Charge and aromatic packing in a minibinder for a Tepidiphilus DOMON-like protein

A site that mixes arginines, aromatic rings and acidic side chains makes conflicting demands on a binder, which must complement positive charge and cover nonpolar surface without crowding like charges together. Such was the site on the DOMON-like domain-containing protein from Tepidiphilus, approached here with a 73-residue minibinder. All structures, and the effect of every sequence change, were computed rather than measured.

Target sequence: MRVALHPHPESAALGEFALEVQLERQDGAFVLGYTLRGEVERLRIPDASAVLPPQRLWAHTCFELFLAREGSGGYREFNFSPSGQWAFYAFSAYREATPAPRPPAPRLRWQRAPDCLSLQVRLSPESLPPGQSALRLGLAAVLEGHGRKFSWWALAHPPGRPDFHASEGFALRWEG

Starting binder: MSDEELDIALDLLERFARRVRRTGDKRRAARELRRGAERNGIDFEAALAEIKRVFPHHDGNLSPAADQALEAA

The two are predicted to dock like this:
């Protein structure tokens, strides 16, 4: 399955970009491929040696994944930094953080070229929210330009300011 | 405000949010946040407004935490 992400109307004009995500299941694992095409050198992209505050990866260019079970009020969030760092959060309801064991480390493979930034992610089955119902996915990205200019990308955006946690953004249903 | 000042303000706000979650004492947490801003020469209200403006998508509920800090101060 392949889906496109879209910039929020309040995003800064950072250049002409297109962002797609491929999704599949392999042996119980969840595999995602983010592909950002455009003049990526116009962005501020953490290099692989960067050591960012792990609780604030979203303050820089990063790709994001939200996972919920249908009928559940709770969800999980992953942030993936080009630095190779990643973050995990669990929520019991809209933006209500809850304690949860850290999942197994996802396997990340970043590739960067002047016209493309891509990430392949492999998540273990334990990283998915518990339960048997279908998954609802939110897919998002933060693109940081120079001068504190940001472009916010998602499957869908709620009215108003960018909000990746809004239920409108969990727009992709995954049965298996 | 500089990138460095913004980063410090984010650290202070995250500490505020953690203290409120741990203790429930918003007023004390807000006083500590304001004191930290003063030590760093950061305008408390301006910094919180900038965080809300720049990072509307942020994780960990920083926008609501900023509102709580302003109300408690």
């Amino acid at each position: 399955m392949r889906v496109a992400l879209h910039p929020h109307p309040e995003s800064a004009a950072l250049g002409e970009f297109a962002l797609e995500v491929q999704l599949e299941r392999q042996d119980g694992a969840f595999v995602l491929g983010y592909t950002l095409r455009g003049e990526v050198e116009r962005l501020r992209i953490p290099d692989a040696s960067a050591v960012l505050p792990p609780q604030r990866l979203w303050a820089h260019t990063c790709f994001e994944l939200f996972l919920a079970r249908e009928g559940s009020g709770g969800y999980r969030e992953f942030n993936f930094s080009p630095s190779g760092q990643w973050a995990f959060y669990a929520f019991s309801a809209y933006r209500e953080a809850t304690p949860a064991p850290r999942p197994p480390a996802p396997r990340l493979r970043w590739q960067r070229a002047p016209d493309c930034l891509s990430l392949q992610v492999r998540l273990s089955p334990e990283s998915l929210p518990p339960g048997q119902s279908a998954l609802r996915l939110g897919l998002a990205a933060v693109l940081e330009g120079h001068g504190r200019k940001f472009s916010w990308w998602a499957l869908a955006h709620p009215p108003g300011r960018p909000d990746f946690h809004a239920s409108e953004g969990f727009a992709l249903r995954w049965e298996g | 405000m500089s990138d460095e000042e913004l980063d410090i303000a984010l650290d202070l706000l995250e500490r505020f949010a953690r203290r409120v979650r741990r203790t429930g004492d918003k007023r004390r947490a807000a006083r500590e946040l304001r004191r930290g801003a003063e030590r760093n020469g950061i305008d408390f209200e301006a910094a919180l407004a900038e965080i809300k403006r720049v990072f509307p998508h942020h994780d960990g509920n920083l926008s609501p935490a900023a509102d709580q800090a302003l109300e408690a101060a």

In the starting model, the binder's first helix lay against target Arg44, Arg56 and Arg148, while the loop after its third helix met target Trp58, Phe150 and Trp152. Each trial modified the best design so far, called the incumbent, and was compared with it.

The first trial combined R21E and R53Q. Binder Arg21, in the first helix, had no steady target contact, while Arg53, in the third, made a backbone hydrogen bond to target Arg161. Computed binding was essentially unchanged, and the incumbent stayed. Neither new residue held a contact, suggesting that the hydrogen bond was dispensable.

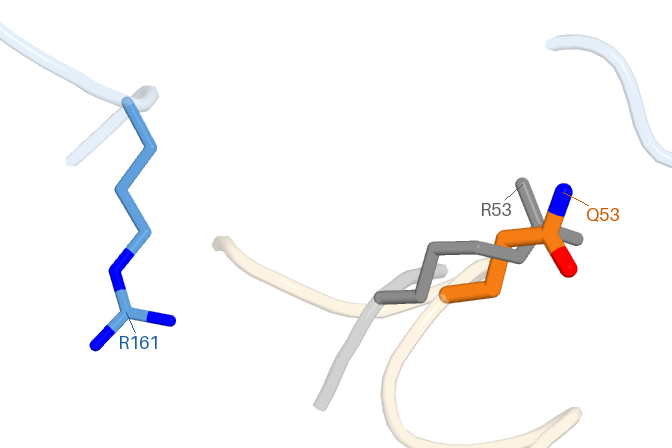
Binder substitution R53Q near target Arg161, with the old side chain in gray, the new one in orange and target residues in blue. Only one of the repeated predictions is pictured each time, with dashes for its possible hydrogen bonds; some don't hold up in repeat predictions, and the text doesn't count them.

R34E reversed a charge in the binder's second helix, where Arg34 had no lasting contact with the target. Computed binding held level, and the substitution was not kept. Glu34 was equally unengaged, which probably explained the indifference.

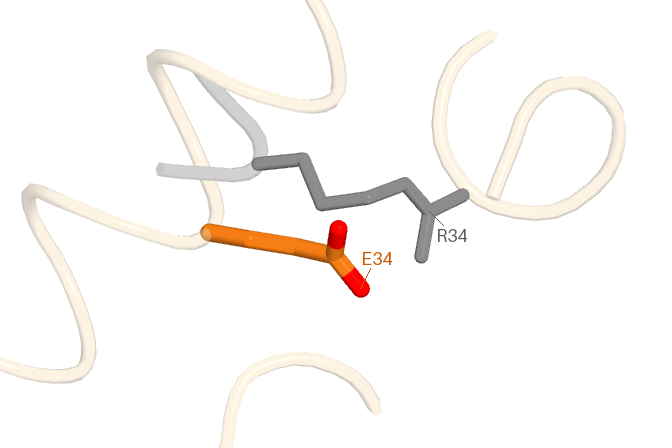
Binder substitution R34E, with no target residue close enough to be drawn.

D7N and L10Q altered first-helix residues facing target Arg56, with which Asp7 formed a salt bridge and against which Leu10 packed. The pair made little difference to computed binding and was set aside. Asn7 hydrogen-bonded to the arginine and Gln10 still lay against it, so neutral amides apparently sufficed while binder Asp11 and Glu14 remained nearby to supply charge.

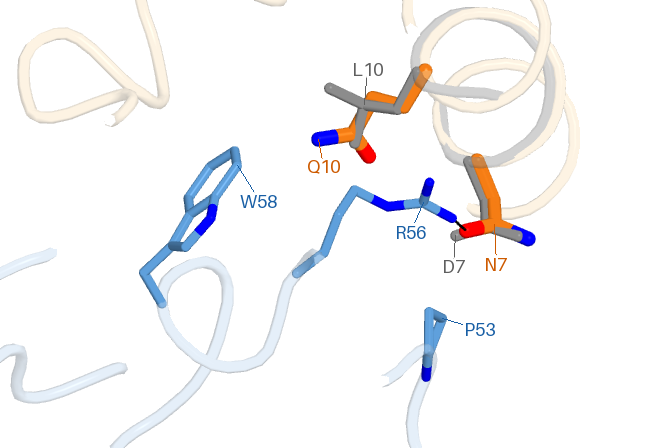
Binder substitutions D7N and L10Q with target Pro53, Arg56 and Trp58.

The next trial introduced D3W and E14Y. Binder Asp3 had formed salt bridges with target Arg44 and Arg148, and Glu14 had paired with target Arg56 and hydrogen-bonded to Gln55. Computed binding went down sharply, leaving the incumbent in place. The complex could not be modelled with confidence. Exchanging carboxylates for bulky rings plausibly cost electrostatic anchorage along the helix, although the blame could not be divided.

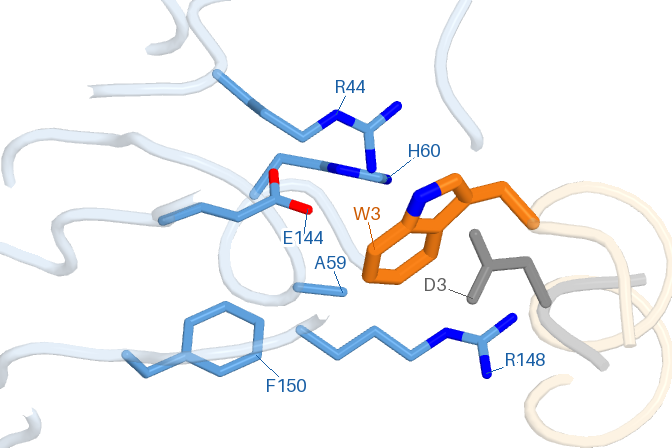
Binder substitution D3W with target residues including Arg44, Arg148 and Phe150.

L6I moved the branch point of a first-helix side chain that rested on target Arg148. No appreciable change in computed binding followed, and leucine was retained. Ile6 rested on the same arginine, seemingly offering comparable nonpolar surface.

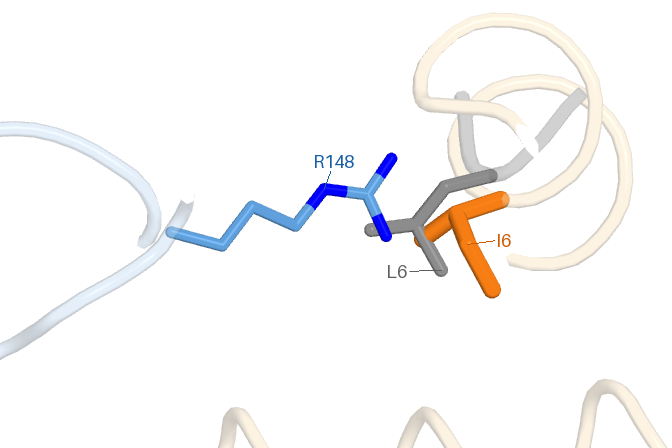
Binder substitution L6I beside target Arg148.

D3T, at the acid bridging target Arg44 and Arg148, was tried with H57I. Binder His57, in the loop, had packed among target Trp58, Val142, Trp152 and Phe164, hydrogen-bonding to Trp152 and the Trp58 backbone. There was a large fall in computed binding, and both were discarded. No reliable pose emerged. Asp3 had again been lost in a steep decline, hinting that its charge mattered, but isoleucine might also have fitted the loop poorly.

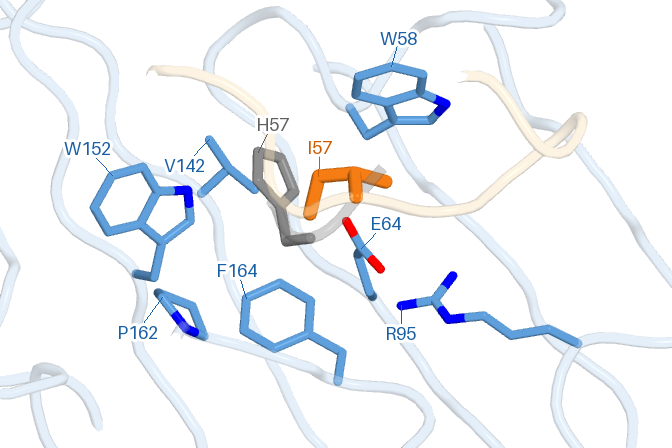
Binder substitution H57I with target residues including Trp58, Val142, Trp152 and Phe164.

F55Y added a hydroxyl to the binder loop ring that lay on target Trp58, Ala59 and Phe150. Computed binding went up, and this design became the incumbent. Tyr55 kept the same partners, while binder His57 gained contact with target Phe150. The loop may have seated better, but no new hydrogen bond accounted for the gain.

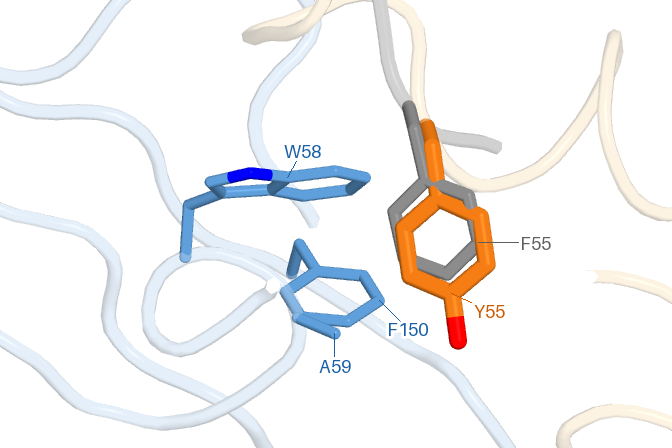
Binder substitution F55Y with target Trp58, Ala59 and Phe150.

L10D and Y55I then replaced the leucine on target Arg56 and the tyrosine on target Trp58, Ala59 and Phe150. Together they sent computed binding far down, so neither was carried forward. The binder's placement became uncertain. Isoleucine probably could not reproduce the ring's broad, flat surface, though a short, charged aspartate might also have failed where leucine and glutamine had both packed.

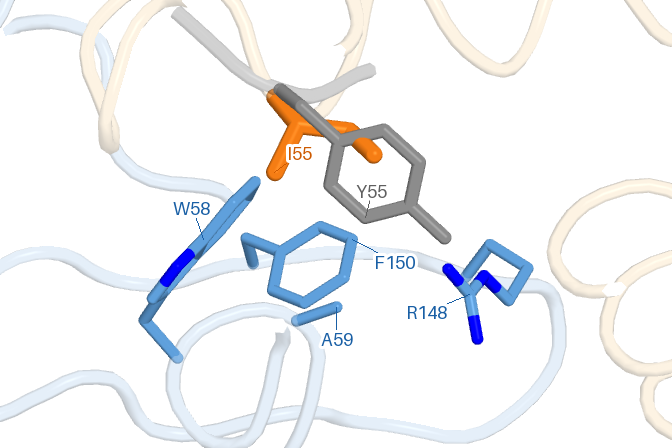
Binder substitution Y55I with target Trp58, Ala59, Arg148 and Phe150.

Y55K was paired with D59E, changing loop residues that both touched target Trp58, with Tyr55 also covering Ala59 and Phe150. The incumbent remained, as computed binding dropped steeply. Without a dependable structure, the cause could only be surmised. Lysine put a charge where a ring had met nonpolar surface, and the longer glutamate may have reached closer to target Glu77, already near binder Asp59 in the starting model.

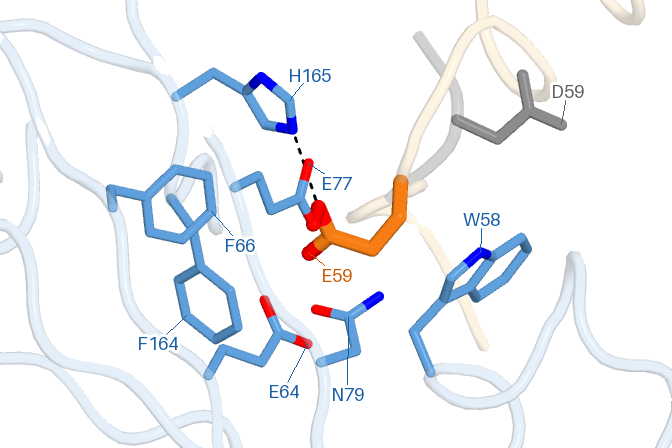
Binder substitution D59E with target residues including Trp58, Glu64 and Glu77.

M1L and H58Q came next. Binder Met1 made a backbone hydrogen bond to target Arg148, and His58, in the loop, leaned on target Trp58. Computed binding rose, and both substitutions entered the incumbent. Leu1 and Gln58 preserved those contacts, but their neighbours shifted. Binder His57 gained a backbone hydrogen bond to target Arg95 and left Val142 and Phe150, while binder Asp59 left target Trp58. This pointed to a resettling of the loop, although neither substitution was tested alone.

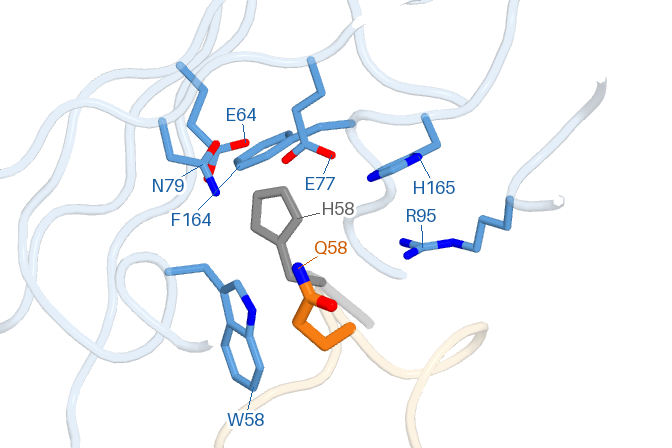
Binder substitution H58Q with target residues including Trp58, Arg95 and Phe164.

I8R changed a first-helix residue without steady target contact, and H57P replaced the histidine that packed and hydrogen-bonded with target Trp58 and Trp152 and made a backbone bond to Arg95. Up went computed binding, making this the new incumbent. Arg8 remained unengaged, whereas Pro57 kept the Arg95 bond and packed against target Arg161. Binder Gln58 moved from target Trp58 to Trp152 and Pro162, forming a backbone-to-backbone hydrogen bond with the latter. Proline may have restrained the loop in a shape that allowed this pairing, though a contribution from Arg8 was not excluded. The histidine's side-chain contacts were evidently replaceable.

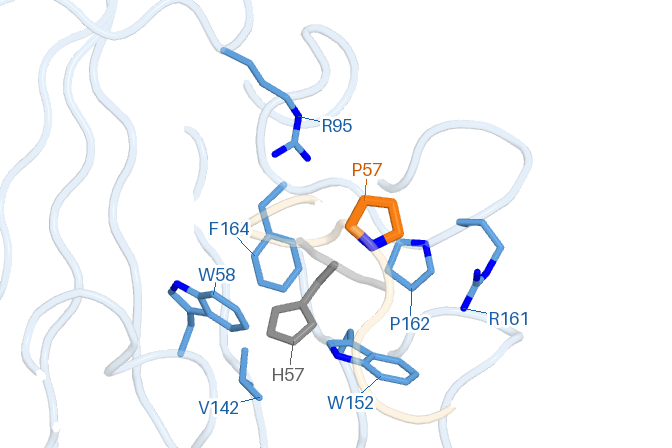
Binder substitution H57P with target residues including Trp58, Arg95, Trp152, Arg161 and Pro162.

L6I was revisited in this background, where Leu6 still lay on target Arg148. This time computed binding went down, and leucine stayed. Ile6 touched the same arginine, so the contacts did not explain why the two trials differed.

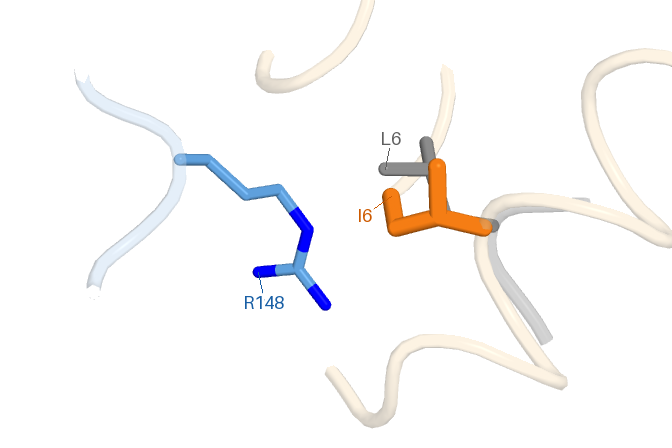
Binder substitution L6I next to target Arg148.

V54N placed an amide in the third helix, where Val54 packed against target Arg148 and Phe150. Computed binding declined, and the substitution was rejected. Asn54 only grazed those residues and target Trp152, suggesting that this spot favored a compact hydrophobic group.

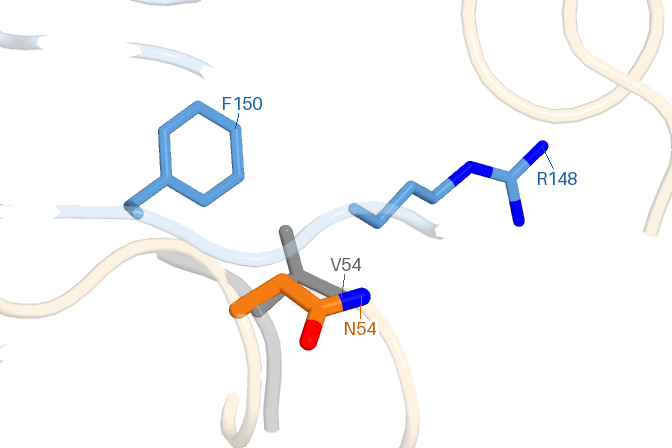
Binder substitution V54N with target Arg148 and Phe150.

D11E lengthened an acid salt-bridged to target Arg56, and D59P accompanied it. Binder Asp59 by now packed on target Trp58 and Phe164 and made a backbone hydrogen bond to Arg95, despite lying near Glu64 and Glu77. Computed binding fell a long way, and the incumbent stood. Glu11 scarcely reached target Arg56, and Pro59 only brushed Trp58 and Arg95. Binder Asp7 lost its backbone bond to target Arg56, and Gln58 lost its Trp152 packing and Pro162 backbone bond. Proline may have distorted the loop, outweighing any relief of repulsion, but the longer acid could also have dislodged the helix.

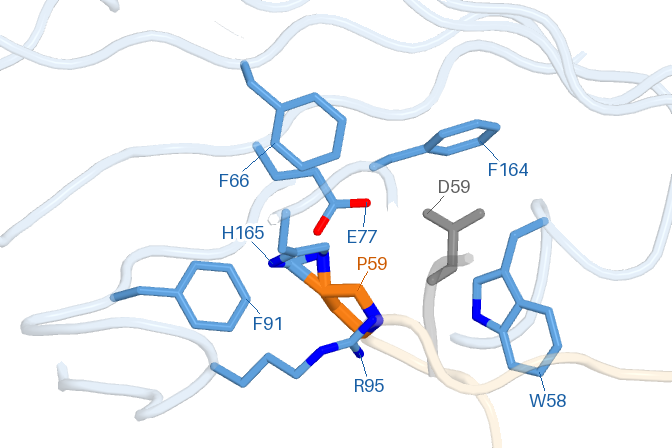
Binder substitution D59P with target residues including Trp58, Glu77, Arg95 and Phe164.

A65K added a charge in the fourth helix, where Ala65 had no steady target partner. Computed binding stayed about the same, and alanine was kept. Lys65 found no partner either, consistent with a position outside the interface.

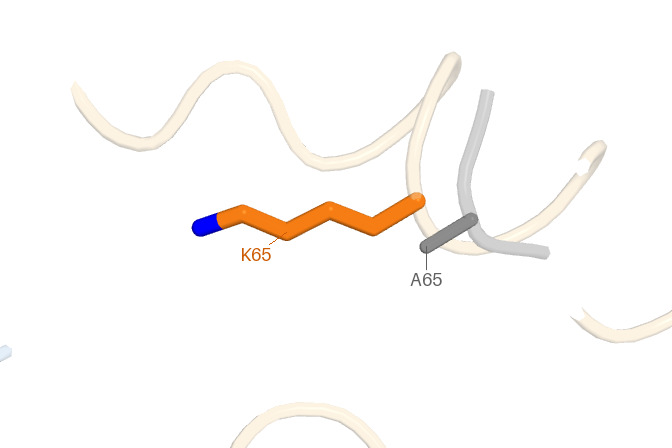
Binder substitution A65K, with no target residue near enough to be shown.

The best design overall carried M1L, I8R, F55Y, H57P and H58Q. Its computed binding was far above that of the starting design, and its interface was predicted with confidence.

Final binder: LSDEELDRALDLLERFARRVRRTGDKRRAARELRRGAERNGIDFEAALAEIKRVYPPQDGNLSPAADQALEAA

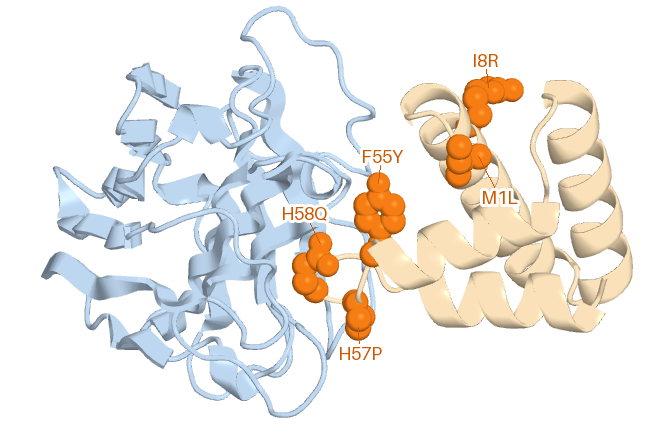
The whole final complex, with the target in pale blue, the binder in pale orange and side chains that differ from the start as orange spheres.

The predictions favored a binder that met the target's arginines with acids and its aromatic patch with a closely fitted loop. Binder Asp3 and Glu50 paired with target Arg148, Asp3 also with Arg44, and Asp7, Asp11 and Glu14 with target Arg56, although amides were tolerated at binder positions 7 and 10. Leucine was preferred at position 6 in the improved design, a compact hydrophobe at 54, and an aromatic ring, best tyrosine, at 55. Binder Pro56, Pro57, Gln58 and Asp59 together engaged target Arg95, Trp152, Pro162 and Phe164, partly through backbone hydrogen bonds. The modelling argued against asparagine at binder position 54 and, on the weaker evidence of paired substitutions, against removing the acid at 3 or 14, shortening the side chain at 10 to aspartate, lengthening the acid at 11, losing the ring at 55, or placing isoleucine at 57 or glutamate or proline at 59.